# Mutating a minibinder against a pigeon pea Copia-like domain

A tryptophan on one helix was the most distinctive residue of the binding site, which also took in small polar and aliphatic side chains and several loops. The target was a retrotransposon Copia-like N-terminal domain-containing protein from Cajanus cajan, possibly just one domain of it, and the binder was a 90-residue miniprotein. All structures and changes in binding came from computational prediction, with nothing measured at the bench.

Target sequence: MAEIREETKEQGKPLRSTYDLNSNDGPGNIITQVQLRGENYDEWARAMRASLRARRKWGFIDGAIKQPKEGTIEMEDWWTVQSTLVSWILNTIEPNLRSTISYMENARDLWEDIRERFSITN

Starting binder: SSSFFSLEEAVKAIQENAKESNPPGMAQMRKKGKSAMVFVFDENGGIKDVKIVKSKEELVEFLKENGLELEESEENGKPVARIVPLEEQQ

Here is the predicted structure of the unmutated complex.
Amino acid sequence: MAEIREETKEQGKPLRSTYDLNSNDGPGNIITQVQLRGENYDEWARAMRASLRARRKWGFIDGAIKQPKEGTIEMEDWWTVQSTLVSWILNTIEPNLRSTISYMENARDLWEDIRERFSITN
Amino acid sequence: SSSFFSLEEAVKAIQENAKESNPPGMAQMRKKGKSAMVFVFDENGGIKDVKIVKSKEELVEFLKENGLELEESEENGKPVARIVPLEEQQ
């Protein structure tokens, strides 16, 4: 009973499971069938958000999950997840467009760069 | 045979070479403090694999796992580094 209450308290501290990647979630995987071609940004963004939410990784993109303190054990897990997210995002982008995108180590920064380039309302 | 580069120097050399090549070569790297994030690409420019390496030995091992190697050489007295396929060795 008391353990359940403590587990429902998410006081801004990410659980270690936040960094978990499924054994089937390699960086080369295709996580959505929608490929970014430019004009279809809204469709691509919705599909990617849905897929990342299903994998409990959207918080890395919208900033809800913060980078841990330097020197902590979680830093290695953080950058492993970041590299995987960057790979998934890049692999959903049409190859011709991919050449115009800077390789960023942070998935949120990469996402925002794509949004700025391809969102009509940017 | 001789190692010209630390991990940091190899990353910088590969990044500079990749900027002169468009599209990127078979791999790309981003420095991460004393580590590097290494992306391996397929023929279509998609990412086949990615890993954070903490040493040059880990870099070389990761490249080898992906059929690649770090080639170090000299051009005009300057050390240079490239990522090349293992299958091109004689």

In the starting model, the binder's first three strands and nearby loops lay against the target's helix from Trp79 to Asn91 and its loop from Tyr103 to Glu105. Each design was made from the best so far, called the parent sequence, and compared with it. All mutations were in the binder.

## Design 1: Phe5 to Met, Arg30 to Ala

Changing Phe5 to Met and Arg30 to Ala was predicted to boost binding, and this became the parent sequence. On the first strand, Arg30 had rested against the target's Tyr103 and hydrogen-bonded to its backbone. Alanine gave up the bond but touched both Tyr103 and Met104, perhaps fitting more closely against that loop. Position 5 had no lasting target contact either way, though its contribution could not be separated.

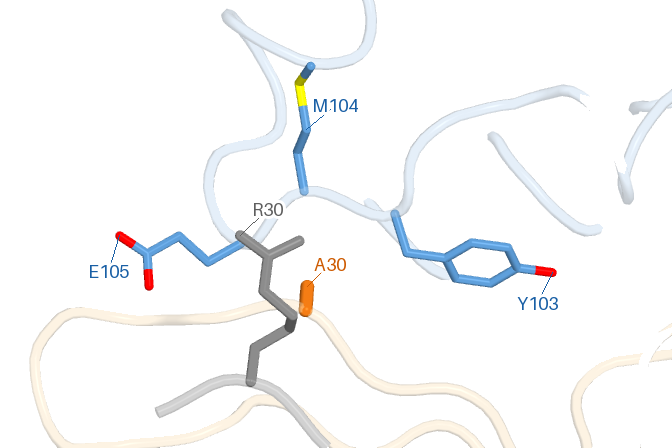
Arg30 to Ala near the target's Tyr103, Met104 and Glu105, with the old side chain gray, the new one orange and target residues blue. In every panel, a dashed line is a polar contact in that particular model; the text goes by what most predictions agree on, which may be fewer bonds.

## Design 2: Met37 to Lys, Phe39 to Tyr

Met37 to Lys with Phe39 to Tyr was expected to hurt badly. On the second strand, Met37 had lain against the target's Ser83 and Glu105, and Phe39 against Val86, Leu90 and Tyr103. The mutant could not be placed reliably. Adding a charge and a hydroxyl to this largely nonpolar patch may have been costly.

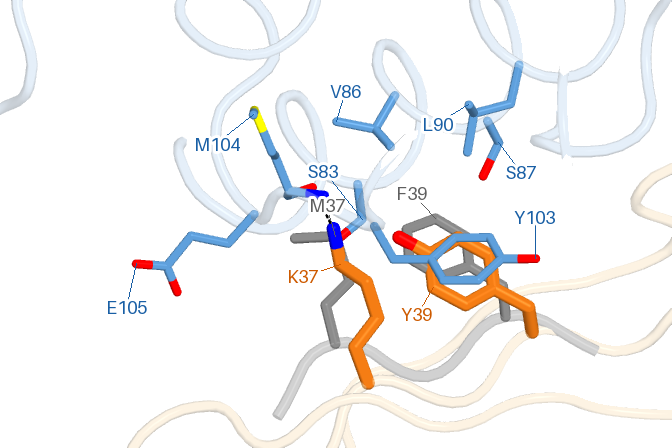
Met37 to Lys and Phe39 to Tyr near the target's Ser83, Val86, Leu90 and Tyr103.

## Design 3: Gly46 to Ile, Ile52 to Val

A large boost in binding was predicted for Gly46 to Ile with Ile52 to Val, and both were carried forward. The loop glycine had only grazed the target's Asn91 and Arg98, whereas isoleucine reached its Ile30, making a hydrophobic contact. On the third strand, the shorter Val52 drew back from the target's Trp79, and binder Ala30 added a contact with target Glu105. The isoleucine pairing was a plausible cause, but neither mutation was tested alone.

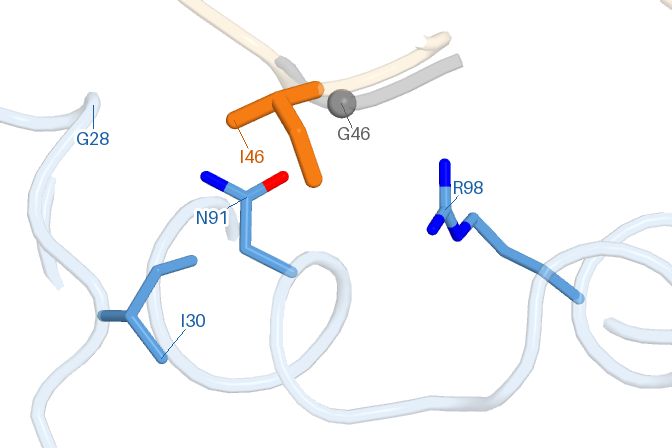
Gly46 to Ile near the target's Ile30, Asn91 and Arg98.

## Design 4: Asn22 to Tyr

Asn22 to Tyr left predicted binding about the same and was not kept. This loop position went from no consistent contact to brushing the target's Arg98. The backbone of binder Lys31 gained a hydrogen bond to target Glu105, while binder Ala30 and Lys32 lost some packing.

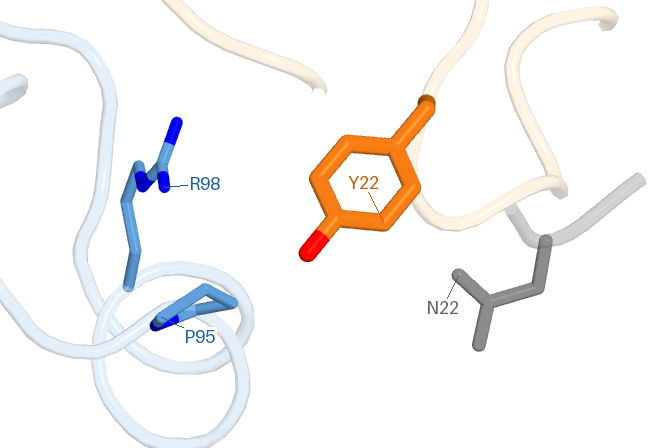
Asn22 to Tyr near the target's Pro95 and Arg98, with the old binder laid onto the new pose.

## Design 5: Ala30 to Pro, Ile47 to Gly

Together, Ala30 to Pro and Ile47 to Gly were predicted to diminish binding sharply. Ile47, in a loop, had nestled against the target's Ser87, Leu90 and Asn91; glycine kept only the backbone hydrogen bond to Asn91. Position 30 left the target's Tyr103 to Glu105 loop for Trp79. Lost hydrophobic packing and a strand-distorting proline could each have contributed.

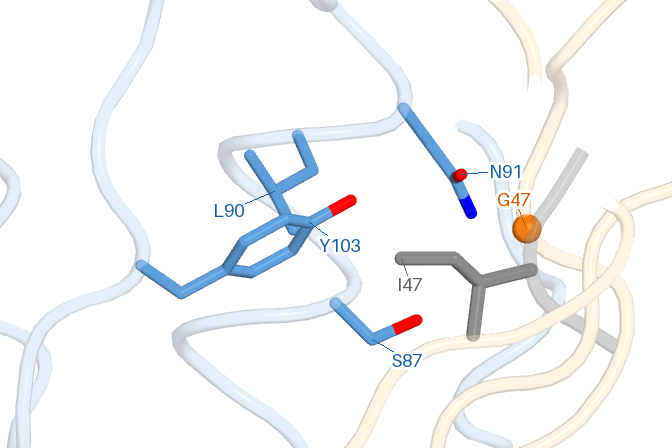
Ile47 to Gly near the target's Ser87, Leu90 and Asn91.

## Design 6: Val50 to Leu, Val52 to Ile

Val50 to Leu plus Val52 to Ile was expected to hurt considerably. Position 50, on the third strand, kept the target's Ser83 but traded Pro27 for Ser87. Ile52 pressed against the target's Trp79 and Glu105, both of which binder Lys32 stopped packing against. Two larger side chains may have pushed the sheet out of place.

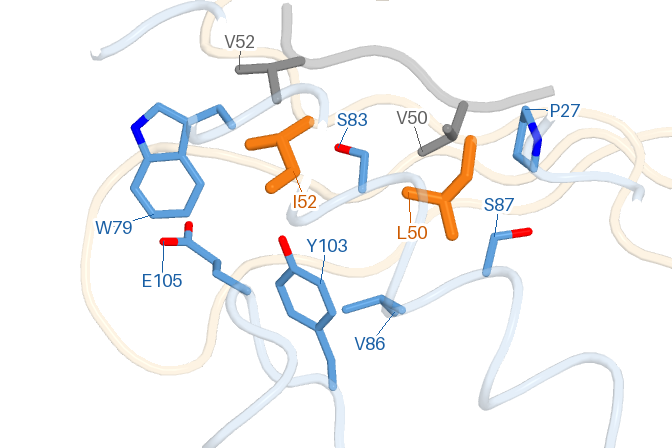
Val50 to Leu and Val52 to Ile near the target's Pro27, Trp79, Ser83 and Ser87.

## Design 7: Lys32 to Trp, Met37 to Arg

With Lys32 to Trp and Met37 to Arg, predicted binding diminished. Trp32 kept the loop's contact with the target's Trp79 but lost Glu105. Arg37 hydrogen-bonded to the target's Ser83 and the backbone of Met104 and Glu105, while binder Ala30 came away from that target loop. The new bonds apparently did not repay the lost packing or the cost of confining a charge.

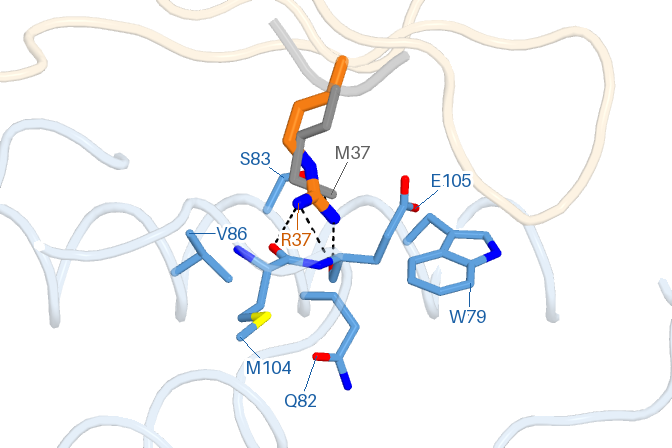
Met37 to Arg near the target's Ser83, Met104 and Glu105.

## Design 8: Ile46 to Asp, Ile47 to Val

The model predicted that Ile46 to Asp with Ile47 to Val would greatly diminish binding. Asp46 exchanged the contact with target Ile30 for a salt bridge to target Arg98. Val47 retained all of isoleucine's partners, though with one carbon fewer. A salt bridge may have been a poor substitute for nonpolar bulk in this loop.

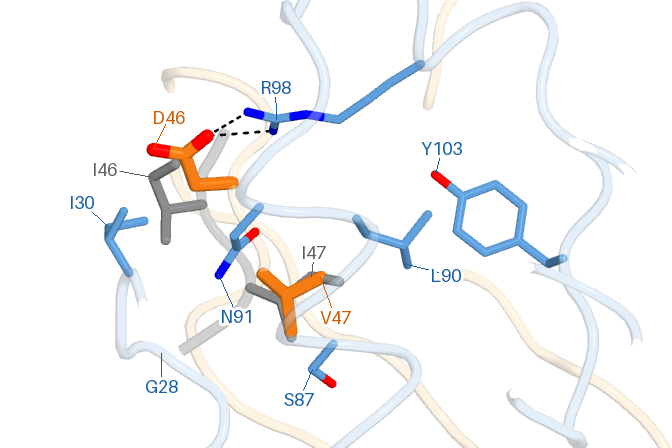
Ile46 to Asp and Ile47 to Val near the target's Ile30, Leu90, Asn91 and Arg98.

## Design 9: Gln28 to Arg, Ile47 to Leu

Gln28 to Arg alongside Ile47 to Leu was expected to hurt severely. No dependable binding arrangement emerged. Gln28, on the first strand, had leaned on the target's Tyr103, and Ile47 on Ser87, Leu90 and Asn91. Either the added charge or leucine's different branching could have spoiled the fit.

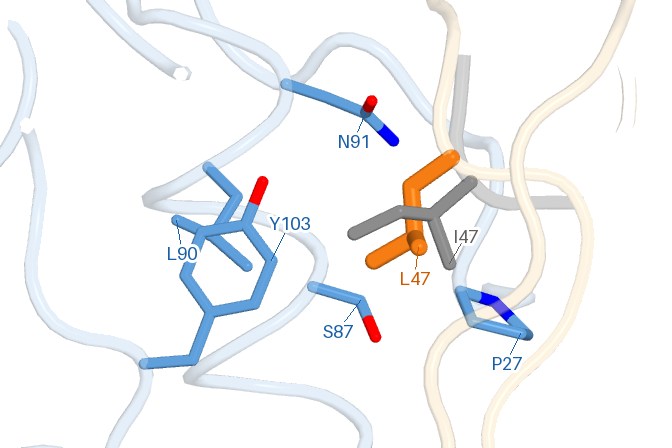
Ile47 to Leu near the target's Ser87, Leu90 and Asn91.

## Design 10: Gln28 to Asp, Val50 to Phe

Predicted binding fell steeply with Gln28 to Asp and Val50 to Phe, and the binder's placement was uncertain. Aspartate was shorter than the glutamine that had reached the target's Tyr103, and charged. Phenylalanine may have been too large for valine's place against the target's Pro27 and Ser83, consistent with the leucine result.

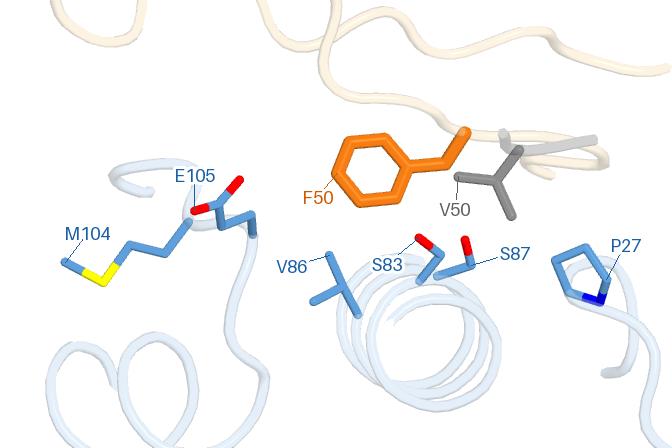
Val50 to Phe near the target's Pro27, Ser83 and Ser87.

## Design 11: Lys31 to Asn

Lys31 to Asn was expected to help, and this became the parent sequence. The lysine had only skimmed the target's Glu105. Asparagine settled against target Trp79, and its backbone hydrogen-bonded to Glu105. Binder Met37 gained target Val86 and binder Val52 closed on Trp79, although binder Ala30 lost its packing along the target loop. Asparagine suits tight turns, so it may have helped this binder loop reseat around the tryptophan.

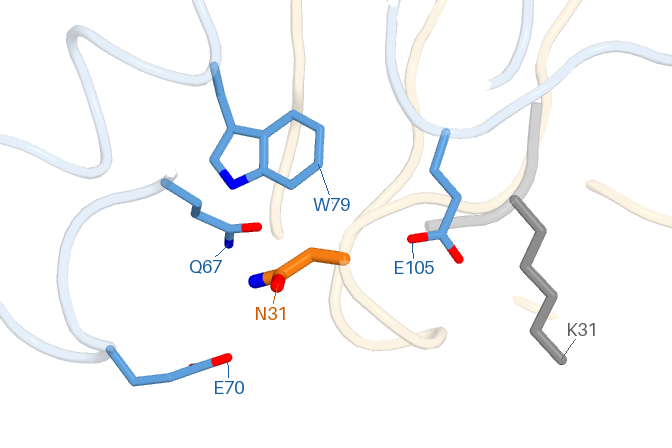
Lys31 to Asn near the target's Trp79 and Glu105, with the old binder laid onto the new pose.

## Design 12: Gln28 to His, Met37 to Tyr

Gln28 to His with Met37 to Tyr was predicted to diminish binding markedly. Histidine lost glutamine's contact with target Tyr103 and its hydrogen bond to the Met104 backbone. Tyr37 kept the target's Trp79 and Ser83, swapped Val86 for Tyr103, and bonded to the Glu105 backbone. As with arginine, new hydrogen bonding at position 37 did not rescue the pair.

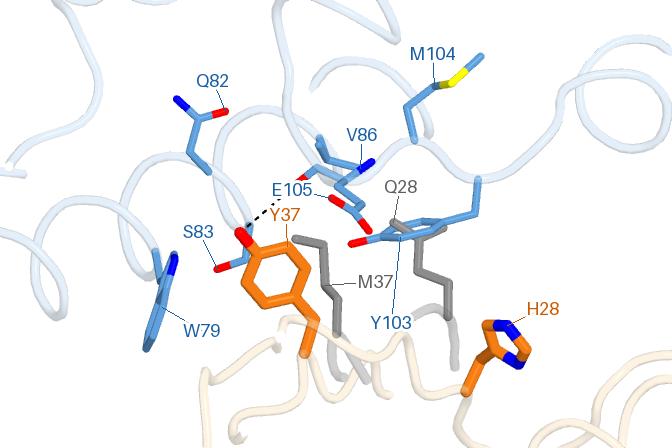
Gln28 to His and Met37 to Tyr near the target's Trp79, Val86, Tyr103 and Met104.

## Design 13: Glu20 to Lys, Met29 to Ile

Combining Glu20 to Lys and Met29 to Ile was expected to hurt a great deal. Position 20, in the first helix, stayed clear of the target, and position 29, on the first strand, lost only a faint touch on target Glu105. Binder Asn31 and Met37 lost target Trp79 and Val86, respectively, while other contacts formed. The effect was probably indirect.

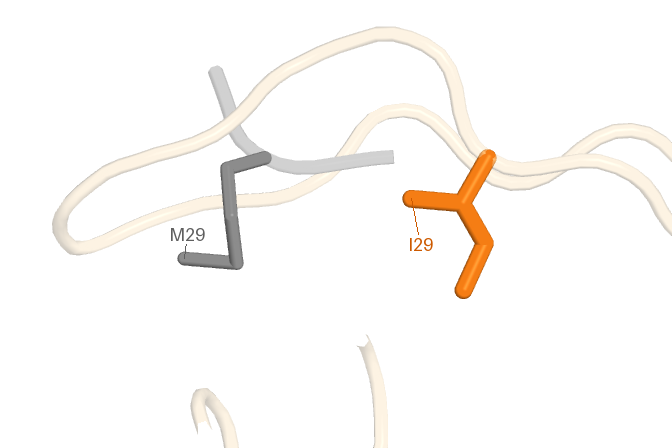
Met29 to Ile, with the old binder laid onto the new pose and no target residue close enough to draw.

## Design 14: Asn17 to Glu

Asn17 to Glu was expected neither to help nor to hurt, and was not adopted. Neither side chain at this helix position engaged the target.

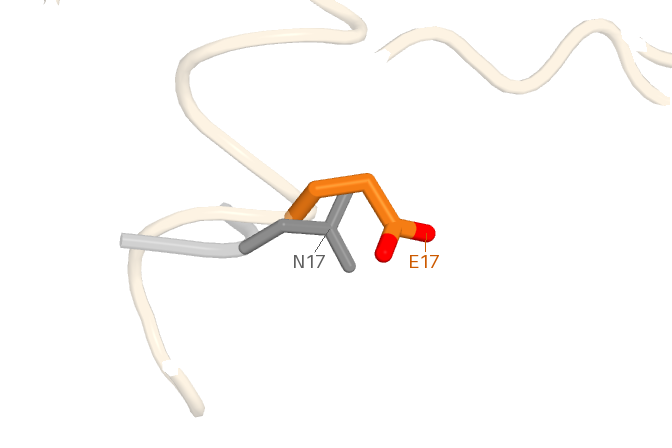
Asn17 to Glu, with no target residue close enough to draw.

## Design 15: Phe4 to Ser, Lys78 to Glu

Phe4 to Ser with Lys78 to Glu was predicted to diminish binding. Neither position, in the N-terminal loop and fifth strand respectively, had a stable target contact before or after. Binder Asn31 and Val52 nevertheless left target Trp79, and binder Lys32 moved onto it. Direct contacts offered no explanation for this shift.

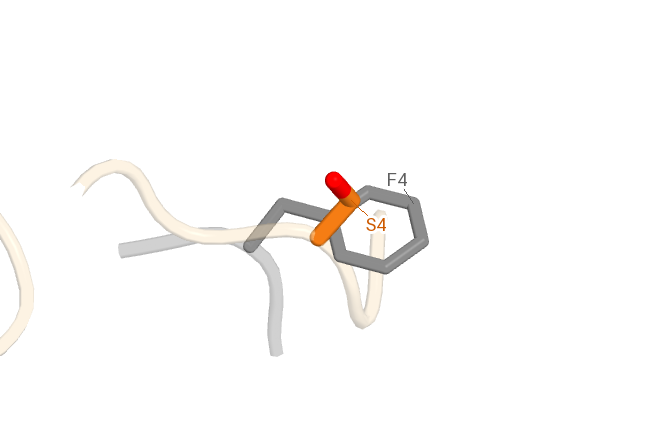
Phe4 to Ser, with no target residue close enough to draw.

## Design 16: Ser2 to Pro

Predicted binding was essentially unchanged by Ser2 to Pro, so the parent sequence stood. Both residues sat near the chain's start without holding the target.

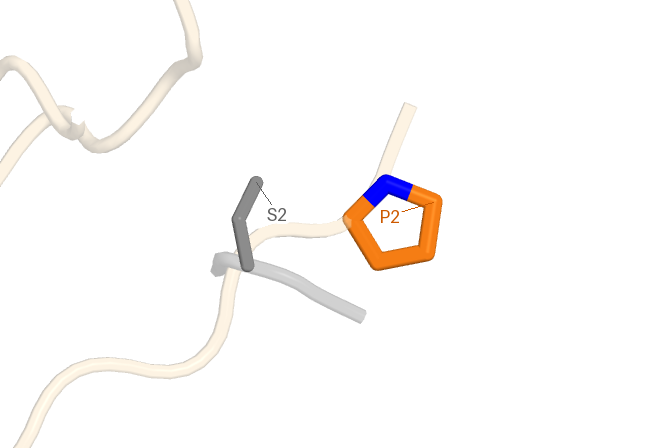
Ser2 to Pro, with the old binder laid onto the new pose and no target residue close enough to draw.

## Design 17: Asn17 to Glu, Met29 to Ile

Asn17 to Glu paired with Met29 to Ile was expected to hurt. Neither new residue held the target, and binder Asn31 and Met37 again lost target Trp79 and Val86. Since Asn17 to Glu alone had been neutral, Ile29 was the likely cause, perhaps by altering how the strand leading to Asn31 sat.

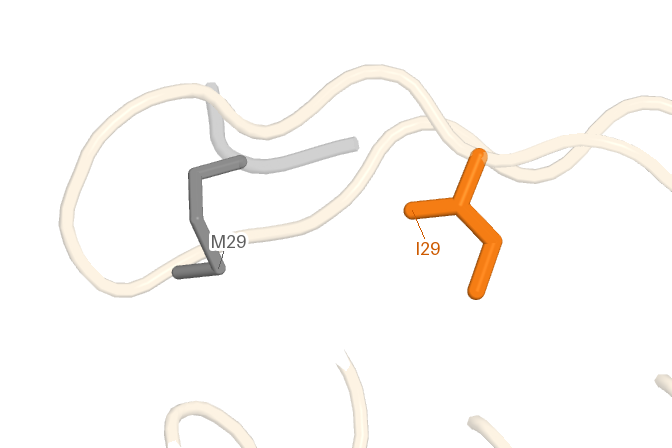
Met29 to Ile, with the old binder laid onto the new pose and no nearby target residue to draw.

## Design 18: Ala30 to Lys, Lys34 to Glu

Ala30 to Lys and Lys34 to Glu were together predicted to diminish binding substantially. Lys30 pressed against the target's Trp79 and Glu105, which alanine had merely brushed, and binder Asn31 lost Trp79. On the second strand, Glu34 forfeited lysine's salt bridge with target Glu70. Crowding and the reversed charge were both plausible causes.

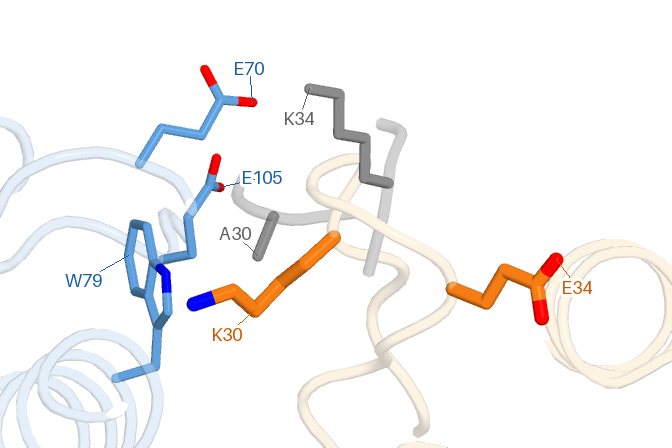
Ala30 to Lys and Lys34 to Glu near the target's Glu70, Trp79 and Glu105.

## Design 19: Asn31 to Leu, Ile47 to Ala

Asn31 to Leu with Ile47 to Ala was expected to hurt heavily. Leu31 lost the target's Trp79 and Glu105, though binder Lys32 packed against both instead. Like glycine, Ala47 kept the backbone bond to target Asn91 but lost its packing on Ser87, Leu90 and Asn91. Two anchors appeared to have weakened at once.

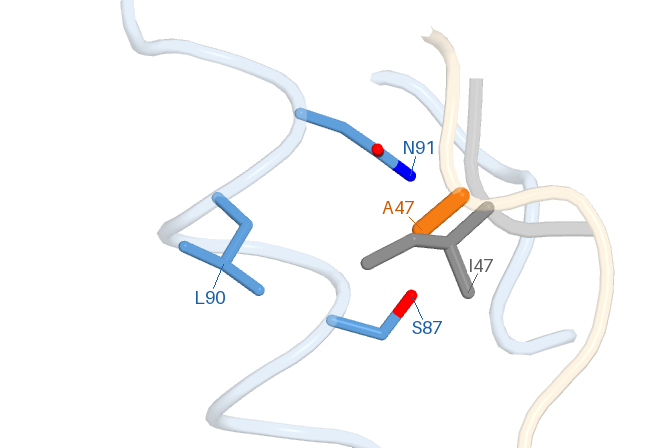
Ile47 to Ala near the target's Ser87, Leu90 and Asn91.

## The final design and what the target favored

Design 11 was the best overall, with a confidently modelled interface and far stronger predicted binding than the start. It carried Phe5 to Met, Arg30 to Ala, Lys31 to Asn, Gly46 to Ile and Ile52 to Val.

Final binder: SSSFMSLEEAVKAIQENAKESNPPGMAQMANKGKSAMVFVFDENGIIKDVKVVKSKEELVEFLKENGLELEESEENGKPVARIVPLEEQQ

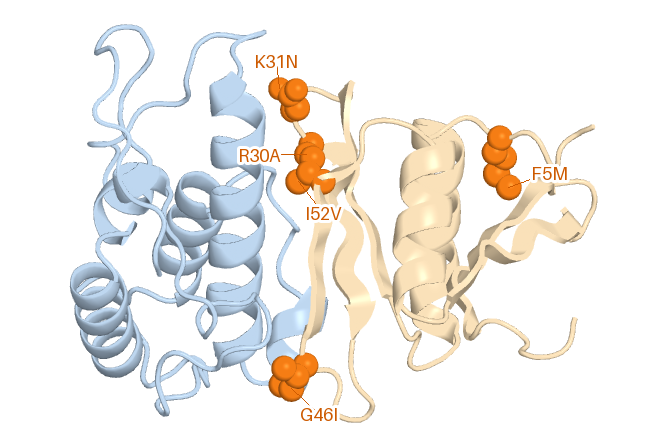
The final complex, with the target pale blue, the binder pale orange and side chains that differ from the start as orange spheres.

The predictions favored closely fitting nonpolar side chains along the target's helix: binder Met37 on Trp79, Ser83 and Val86; Phe39 on Val86, Leu90 and the loop's Tyr103; Ile47 on Ser87, Leu90 and Asn91; Val50 on Ser83 and nearby Pro27; and Val52 on Trp79. Backbone hydrogen bonds from binder Gly45 and Ile47 held the target's Arg98 and Asn91.

At the edges, they favored binder Met26 and Gln28 against target Tyr103, Asn31 between target Trp79 and Glu105, and a positive Lys34 facing target Glu70. A small residue at binder position 30, methionine at 29 and isoleucine at 46 also fared best, although none made a firm contact in the final model.

Most evidence came from paired mutations, so individual preferences remained tentative. Within that limit, the predictions argued against replacing Ile47 or Gln28, enlarging Val50, putting charge or polar rings at 37 and 39, and placing acids at 34 or 46. Extra hydrogen bonds or salt bridges were no assurance of better predicted binding when the original packing was disturbed.